# Designing a minibinder against gluconate 5-dehydrogenase

The starting design is a 75-residue minibinder that lays a strand alongside a strand of its target, gluconate 5-dehydrogenase from leotiomyceta, with a helix resting on either side. Every structure and outcome here is computed, and none is measured.

Target sequence: MNYTGSPRPPFRFRENERLSSSPQGFPFPRRSPHRCALKLPRHMISDASGGRIVLISSISAHRVNYPQPQAAYNVSKAGILQLRASLAAEWSQYGIRVNSISPGYMDTALNEGDALAPCRQIWADRNPMGRMGDPREMASPVVFLCSEVAGSYVNGADIVDDGGGLVF

Starting binder: MTAKEQFDQLVEYLSQISDLFILFHRDRKTGKLYPSVGKMDDPEIKEILEKIANAPPEEQLDVISELFRKIAEKQ

The predicted pose of the binder on its target:
Amino acid sequence: MNYTGSPRPPFRFRENERLSSSPQGFPFPRRSPHRCALKLPRHMISDASGGRIVLISSISAHRVNYPQPQAAYNVSKAGILQLRASLAAEWSQYGIRVNSISPGYMDTALNEGDALAPCRQIWADRNPMGRMGDPREMASPVVFLCSEVAGSYVNGADIVDDGGGLVF
Amino acid sequence: MTAKEQFDQLVEYLSQISDLFILFHRDRKTGKLYPSVGKMDDPEIKEILEKIANAPPEEQLDVISELFRKIAEKQ
Repeated sequence: MNYTGSPRPPFRFRENERLSSSPQGFPFPRRSPHRCALKLPRHMISDASGGRIVLISSISAHRVNYPQPQAAYNVSKAGILQLRASLAAEWSQYGIRVNSISPGYMDTALNEGDALAPCRQIWADRNPMGRMGDPREMASPVVFLCSEVAGSYVNGADIVDDGGGLVF
Repeated sequence: MTAKEQFDQLVEYLSQISDLFILFHRDRKTGKLYPSVGKMDDPEIKEILEKIANAPPEEQLDVISELFRKIAEKQ
């Protein structure tokens, strides 16, 4: 934040860890200390080639689903939201944009007589557009976010692609 | 390390925190769009992923739509 009108220099995450070296007495598993979860995509970084990454989350990352229980799924999709944000910040220095899409419930003709039939009415009723989404409507944001030109300033965004279900 | 290897590492990490995920990656160097779907060993899905990777720009929306449709039908 620079009120002088000059662009603020890009933030760069540091590789060195020049912080107090107090040991982690916290219950971090000792069994796999090198299984730290995230590894950078070395090609996009080392070649300075950059790129576009779109992760697919879910409306369930934002609001608990109804009616069936799926807590583990919800937690994993919420993790994708925070991952998108973290990578967008950390990998911007490599020319990489990272965004996500949170789809709502998709309607397919093959699902009309299946186990989801009771849920389809609930999902449509809880949506201000009065319907579920079509799979093509979930593909369009991918094309937008991956475009070099159309999404050039969109980084770290999550597009909730749910017909307004989340805000209803 | 190759672009594929780097991409595979990200996919591996995401599969550790989610049993089912979809990832799209566009490499600015090549301009190609590379989809990945975690923990889905389905020949039809793999065929669609190849179609997406090889699709010209005017066909990308349609082939990506095919992926979402197939995944929705399997859930």

Binder I22, F24 and R26 form backbone hydrogen bonds with target I56, V54 and R52. The binder's first helix reaches target L83. Its third helix covers the target helix around A139, setting F68 among nonpolar side chains and pairing D62 and R69 with target R136 and D134.

## F24→W, D62→Q and F68→Y

These changes are predicted to hurt binding badly. No reliable placement emerges. In the starting design, binder F24 and F68 both lie against target I56 and V142, while D62 pairs with target R136. Added bulk, a buried hydroxyl or the lost charge could each be responsible.

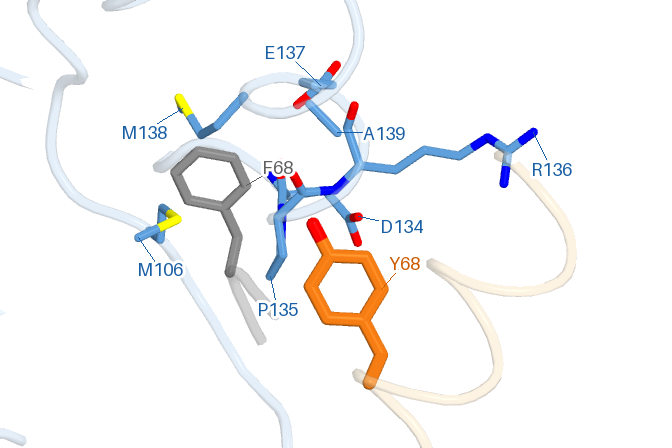
F68→Y laid onto the earlier pose near target M106, P135 and M138, with the old side chain gray, the new one orange and target residues blue. In every panel, a dashed line is a polar contact in that particular model; the text counts only contacts that most of the models share.

## I17→D, R26→Q and L61→P

For this candidate, the model expects binding to fall. Binder D17 gains a hydrogen bond to target S76, but Q26 loses the backbone pairing with target R52. P61 keeps only target V143, and the neighboring D62 loses its salt bridge. Proline may disturb the third helix.

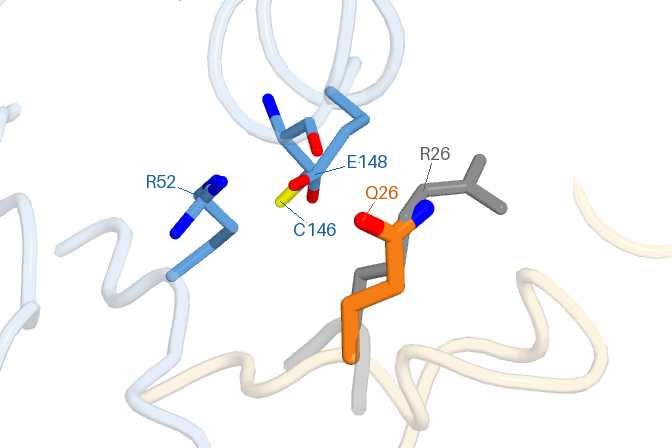
R26→Q beside target R52, C146 and E148.

## I22→T and I64→K

Given these changes, the binder is expected to bind far worse. Its position becomes uncertain. The original isoleucines cover target I56 and A139, so putting a hydroxyl and a charge there plausibly spoils a nonpolar contact surface.

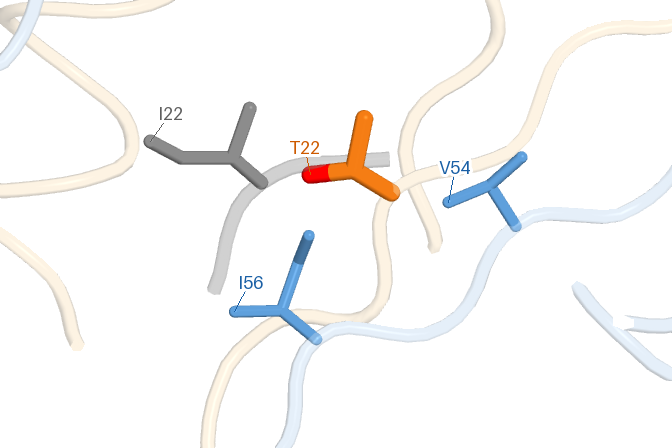
I22→T beside target V54 and I56.

## L23→P and L61→N

This pair is predicted to weaken binding. Binder position 23 trades target L55 for L38, and I22 loses its backbone bond to target I56, perhaps because proline fits poorly in a strand. N61 exchanges broad nonpolar contact for a hydrogen bond to target S140.

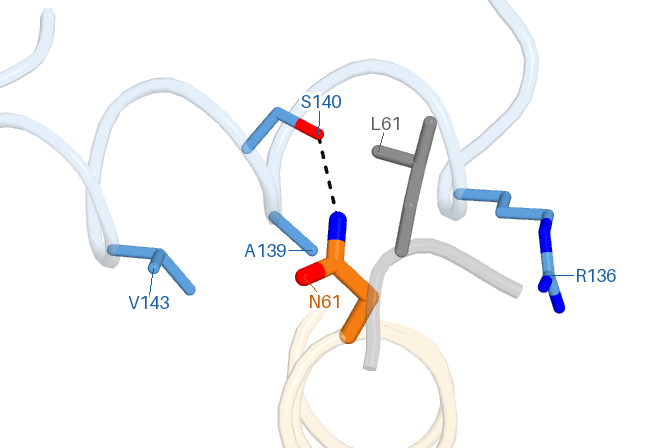
L61→N near target R136, A139, S140 and V143.

## L33→S and F68→V

Here the model expects binding to fall sharply. It cannot place the binder with confidence. Binder L33 originally covers target C146, and F68 spans a pocket including target I56, M106 and M138. The smaller replacements probably leave these surfaces underfilled.

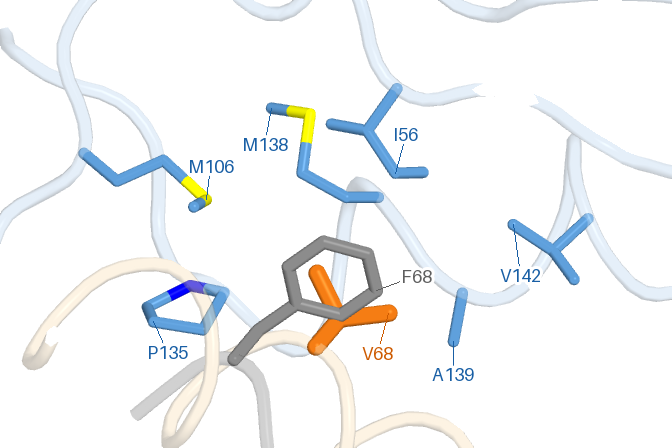
F68→V among target I56, M106, P135, M138, A139 and V142.

## H25→M and L61→I

With these changes, the binder is predicted to bind better. Binder H25 only grazes the target, whereas flexible, nonpolar M25 reaches target L40 and P41. I61 retains target S140 and V143, and in the shifted pose S65 hydrogen-bonds to the backbone of target R136. Either change may contribute, and both enter the best design so far.

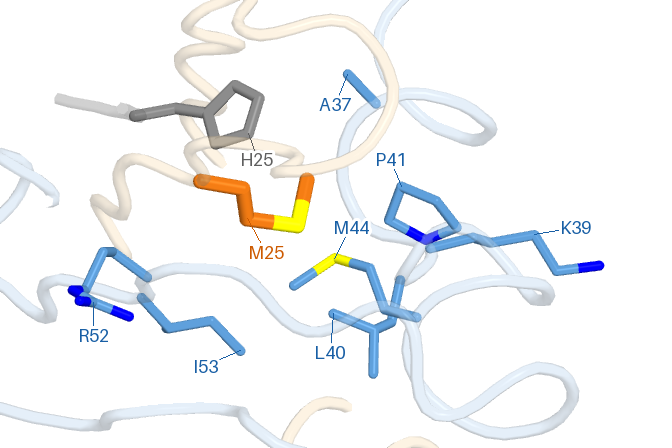
H25→M near target L40, P41, M44 and I53.

## F24→M and K46→L

This pair is predicted to damage binding severely. Binder M24 keeps the backbone bond to target V54 and contact with V142, but loses I56. Binder R69 also loses its salt bridge. Binder position 46 makes no lasting contact either way, which casts suspicion on the missing ring at 24.

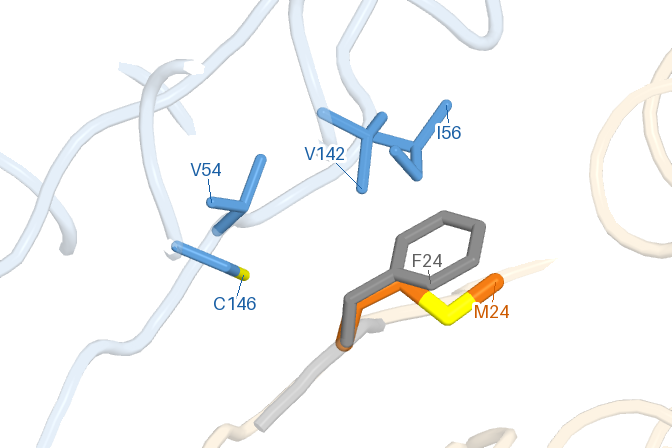
F24→M beside target V54, I56, V142 and C146.

## A3→L and E12→M

For these changes, the model expects binding to hold about steady. Binder L3 leaves target I45, keeps Y94 and reaches L40 and W91, while position 12 stays off the interface. The added contacts bring no clear benefit, and neither change is kept.

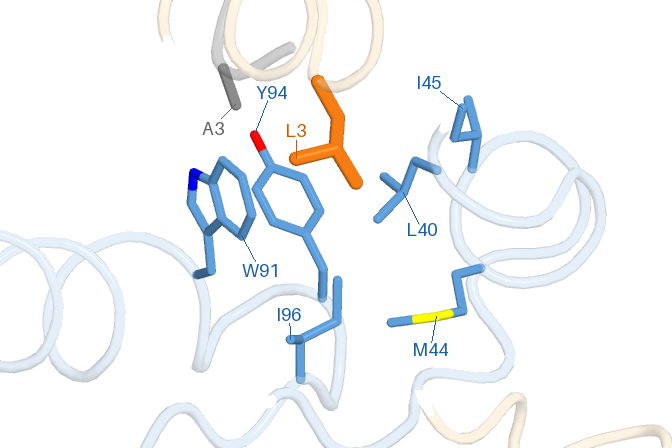
A3→L near target L40, I45, W91 and Y94.

## F24→L and S65→A

A binder given this pair is expected to bind worse. Like methionine, leucine at 24 holds target V142 but misses I56. Binder A65 has no hydroxyl and loses the hydrogen bond to target R136. Both losses could matter.

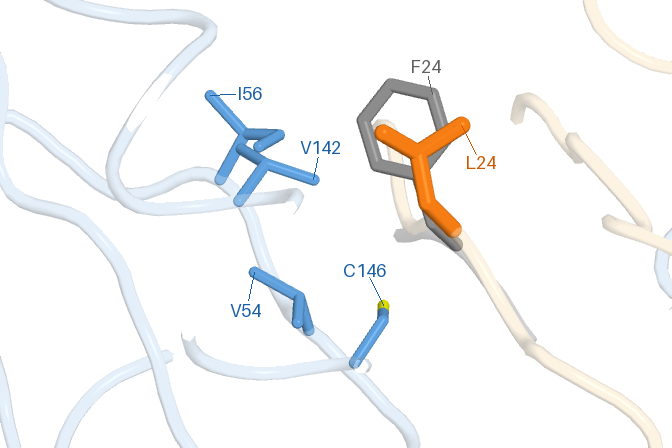
F24→L beside target V54, I56, V142 and C146.

## L20→V and V37→I

These changes are predicted to make little difference to binding. Binder position 20 skims target K77 before and after, and position 37 trades a faint touch on target H34 for one on L38. Conservative swaps at the margin probably have little to offer, and neither is kept.

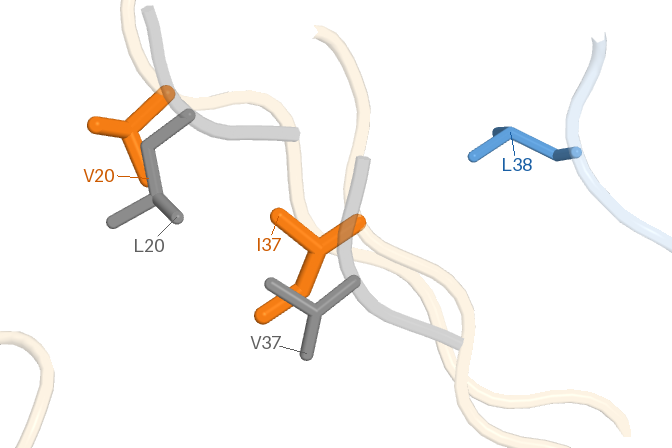
V37→I and L20→V, with target L38 drawn.

## A3→I, Q6→L and R28→L

For this candidate, the model expects binding to rise. Binder L6 settles against target W91 and Y94, where Q6 has no steady contact in the best design so far. Binder I3 only brushes target I96.

Binder R28 pairs with target E148 but also sits near the positive R52. L28 gives up that salt bridge, removes the repulsion and lies along target G50, G51, R52 and E148. A neutral side chain may suit this mixed-charge patch. All three changes are carried forward, their separate contributions unknown.

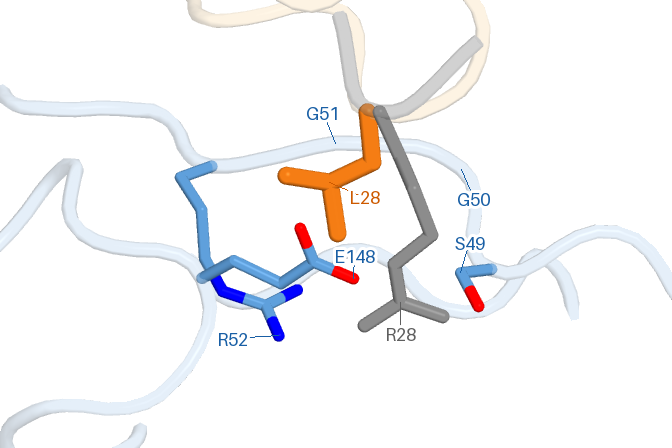
R28→L near target G50, R52 and E148, with the old binder laid onto the new pose.

## Y13→F and L28→E

If the binder receives these changes, it is predicted to bind worse. Binder F13 keeps target L83 but loses L87. E28 forms a salt bridge with target R52, yet no longer lies against R52 and E148 as leucine does. The charge pair apparently cannot make up for the lost packing.

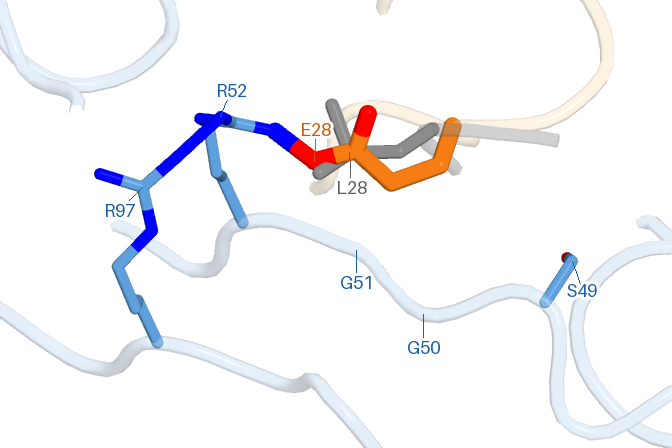
L28→E near target G50, G51 and R52, with the old binder laid onto the new pose.

## L10→F and I22→E

This pair is predicted to hurt binding greatly. No dependable pose results. In the best design so far, binder L10 fits among target I53, L55 and W91, where a ring may be too bulky. E22 would bring a charge against target I56, echoing the earlier polar change at this position.

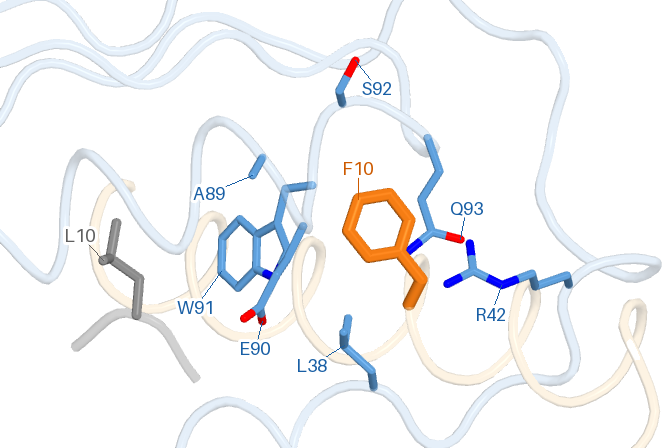
L10→F laid onto the earlier pose, near target L38, E90 and W91.

## L6→R, R26→Q and L28→E

Here the model expects binding to drop. Binder R6 keeps target W91 and Y94 and pairs with target E15, while Q26 retains its backbone bond this time. E28 attracts target R52 but approaches the like-charged E148 and loses its backbone bond to G50. New salt bridges do not guarantee a better prediction.

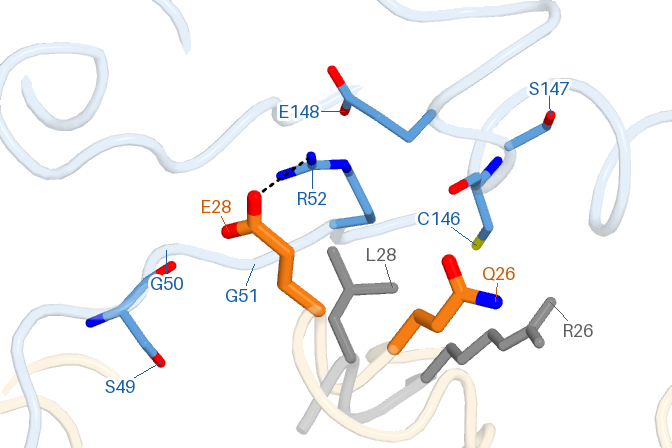
L28→E and R26→Q near target G50, R52, C146 and E148.

## L20→N, R26→Y and L28→K

With these changes, the binder is expected to bind about as well as before. Binder Y26 lies over target R52 and C146 and hydrogen-bonds to E148, while N20 leaves target P7 and grazes K77. K28 puts a positive charge back near target R52. Gains and losses may cancel, and the candidate is set aside.

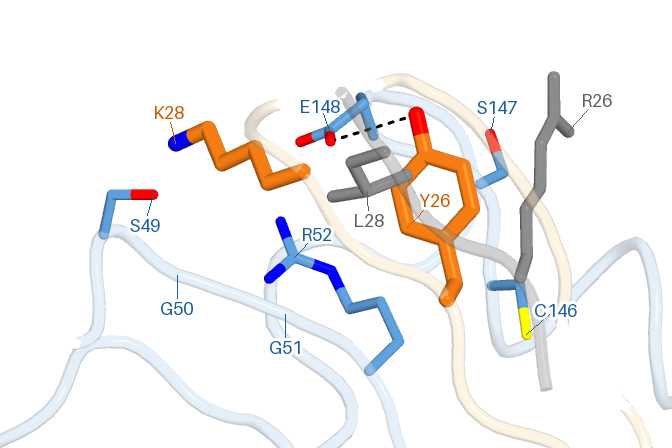
L28→K and R26→Y near target G50, R52, C146 and E148.

## L20→N and R26→Y

This pair is predicted to help binding. Binder N20 now meets target Y73. Y26 keeps the backbone pairing and covers target R52 as well as C146, as a flat ring can against arginine. The pose shifts, and binder M1 gains a backbone bond to target S46.

Both changes join the best design so far. The previous candidate differs only by L28→K, which points to lysine as what cancels the gain.

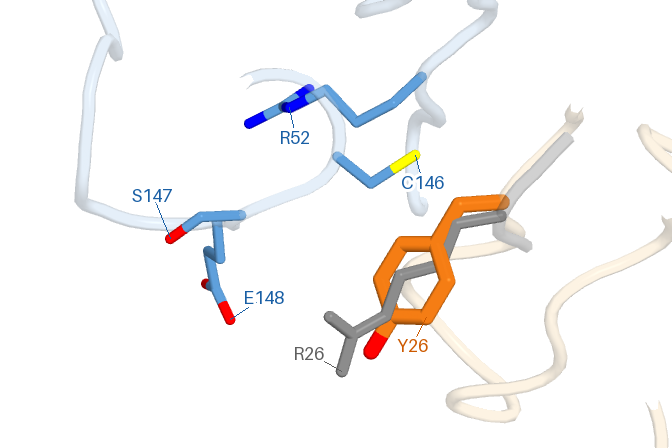
R26→Y beside target R52, C146 and E148.

## S15→N and L28→K

For these changes, the model expects binding to decline. Binder position 15 stays clear of the target. K28 loses the backbone bond to target G50 and the packing against G51 and R52, and its charge again sits near R52. This supports the case against lysine here.

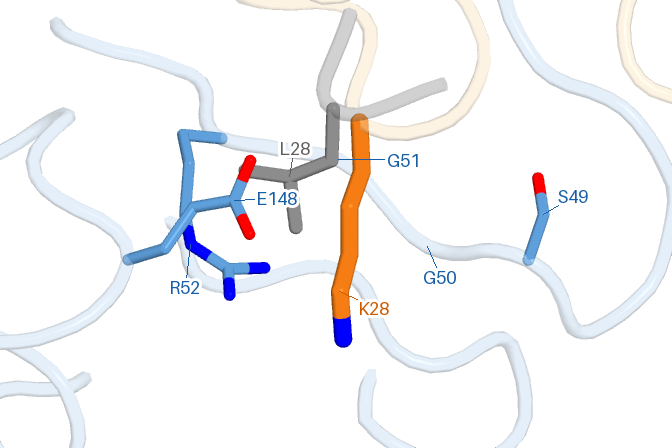
L28→K near target S49, G50, G51, R52 and E148.

## F24→V and S65→F

Given this pair, the binder is predicted to bind much worse. Binder V24 cannot reach target I56. F65 touches target A139 but loses the hydrogen bond to R136, and binder D62 loses its salt bridge. A gap at 24 and crowding at 65 are both plausible causes.

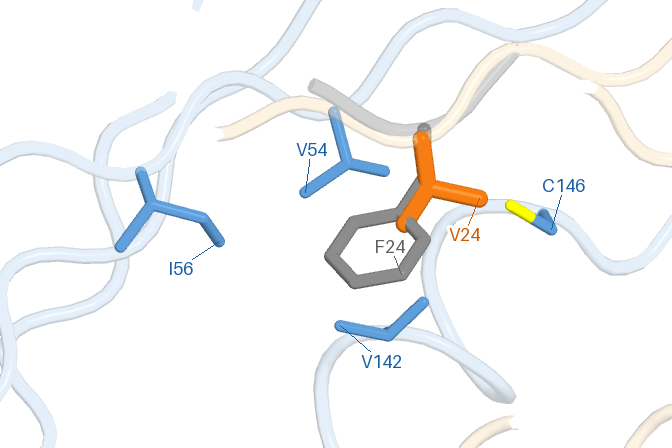
F24→V beside target V54, I56, V142 and C146.

## The overall best design

The best design carries A3→I, Q6→L, L20→N, H25→M, R26→Y, R28→L and L61→I. It is predicted to bind far better than the start, and its interface is modelled with confidence.

Final binder: MTIKELFDQLVEYLSQISDNFILFMYDLKTGKLYPSVGKMDDPEIKEILEKIANAPPEEQIDVISELFRKIAEKQ

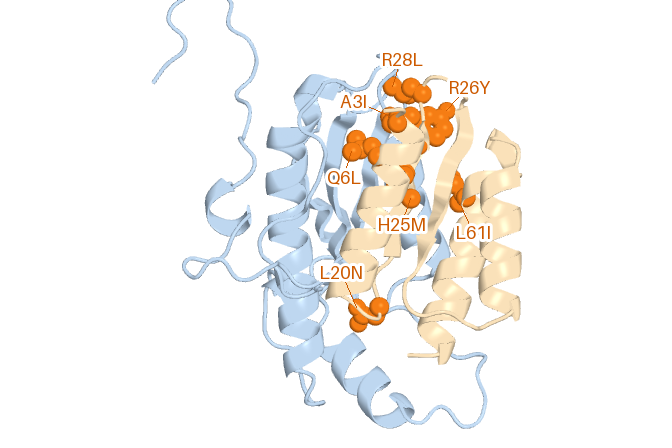
The final complex, with the target pale blue, the binder pale orange and the changed side chains as orange spheres.

## What this target wants

The predictions favor a binder strand paired with target R52, V54 and I56, with nonpolar packing on both sides. Most changes are tested in groups, so preferences at single positions are inferences.

On the strand, the favored residues are I22 and F24 against target I56, and Y26 over target R52 and C146. In the following loop, neutral L28 is preferred to either charge, probably because target R52 and E148 both lie close.

On the binder's first helix, L6 and L10 cover target W91, and Y13 and L14 cover target L83. On its third, nonpolar I61 and I64 and aromatic F68 cover the surface around target A139, V142 and V143, while D62 and the small, polar S65 engage target R136.

The predictions argue against replacing binder F24 or F68, putting polar residues at 22, 61 or 64, introducing proline into the strand or third helix, and giving up close packing for an extra salt bridge.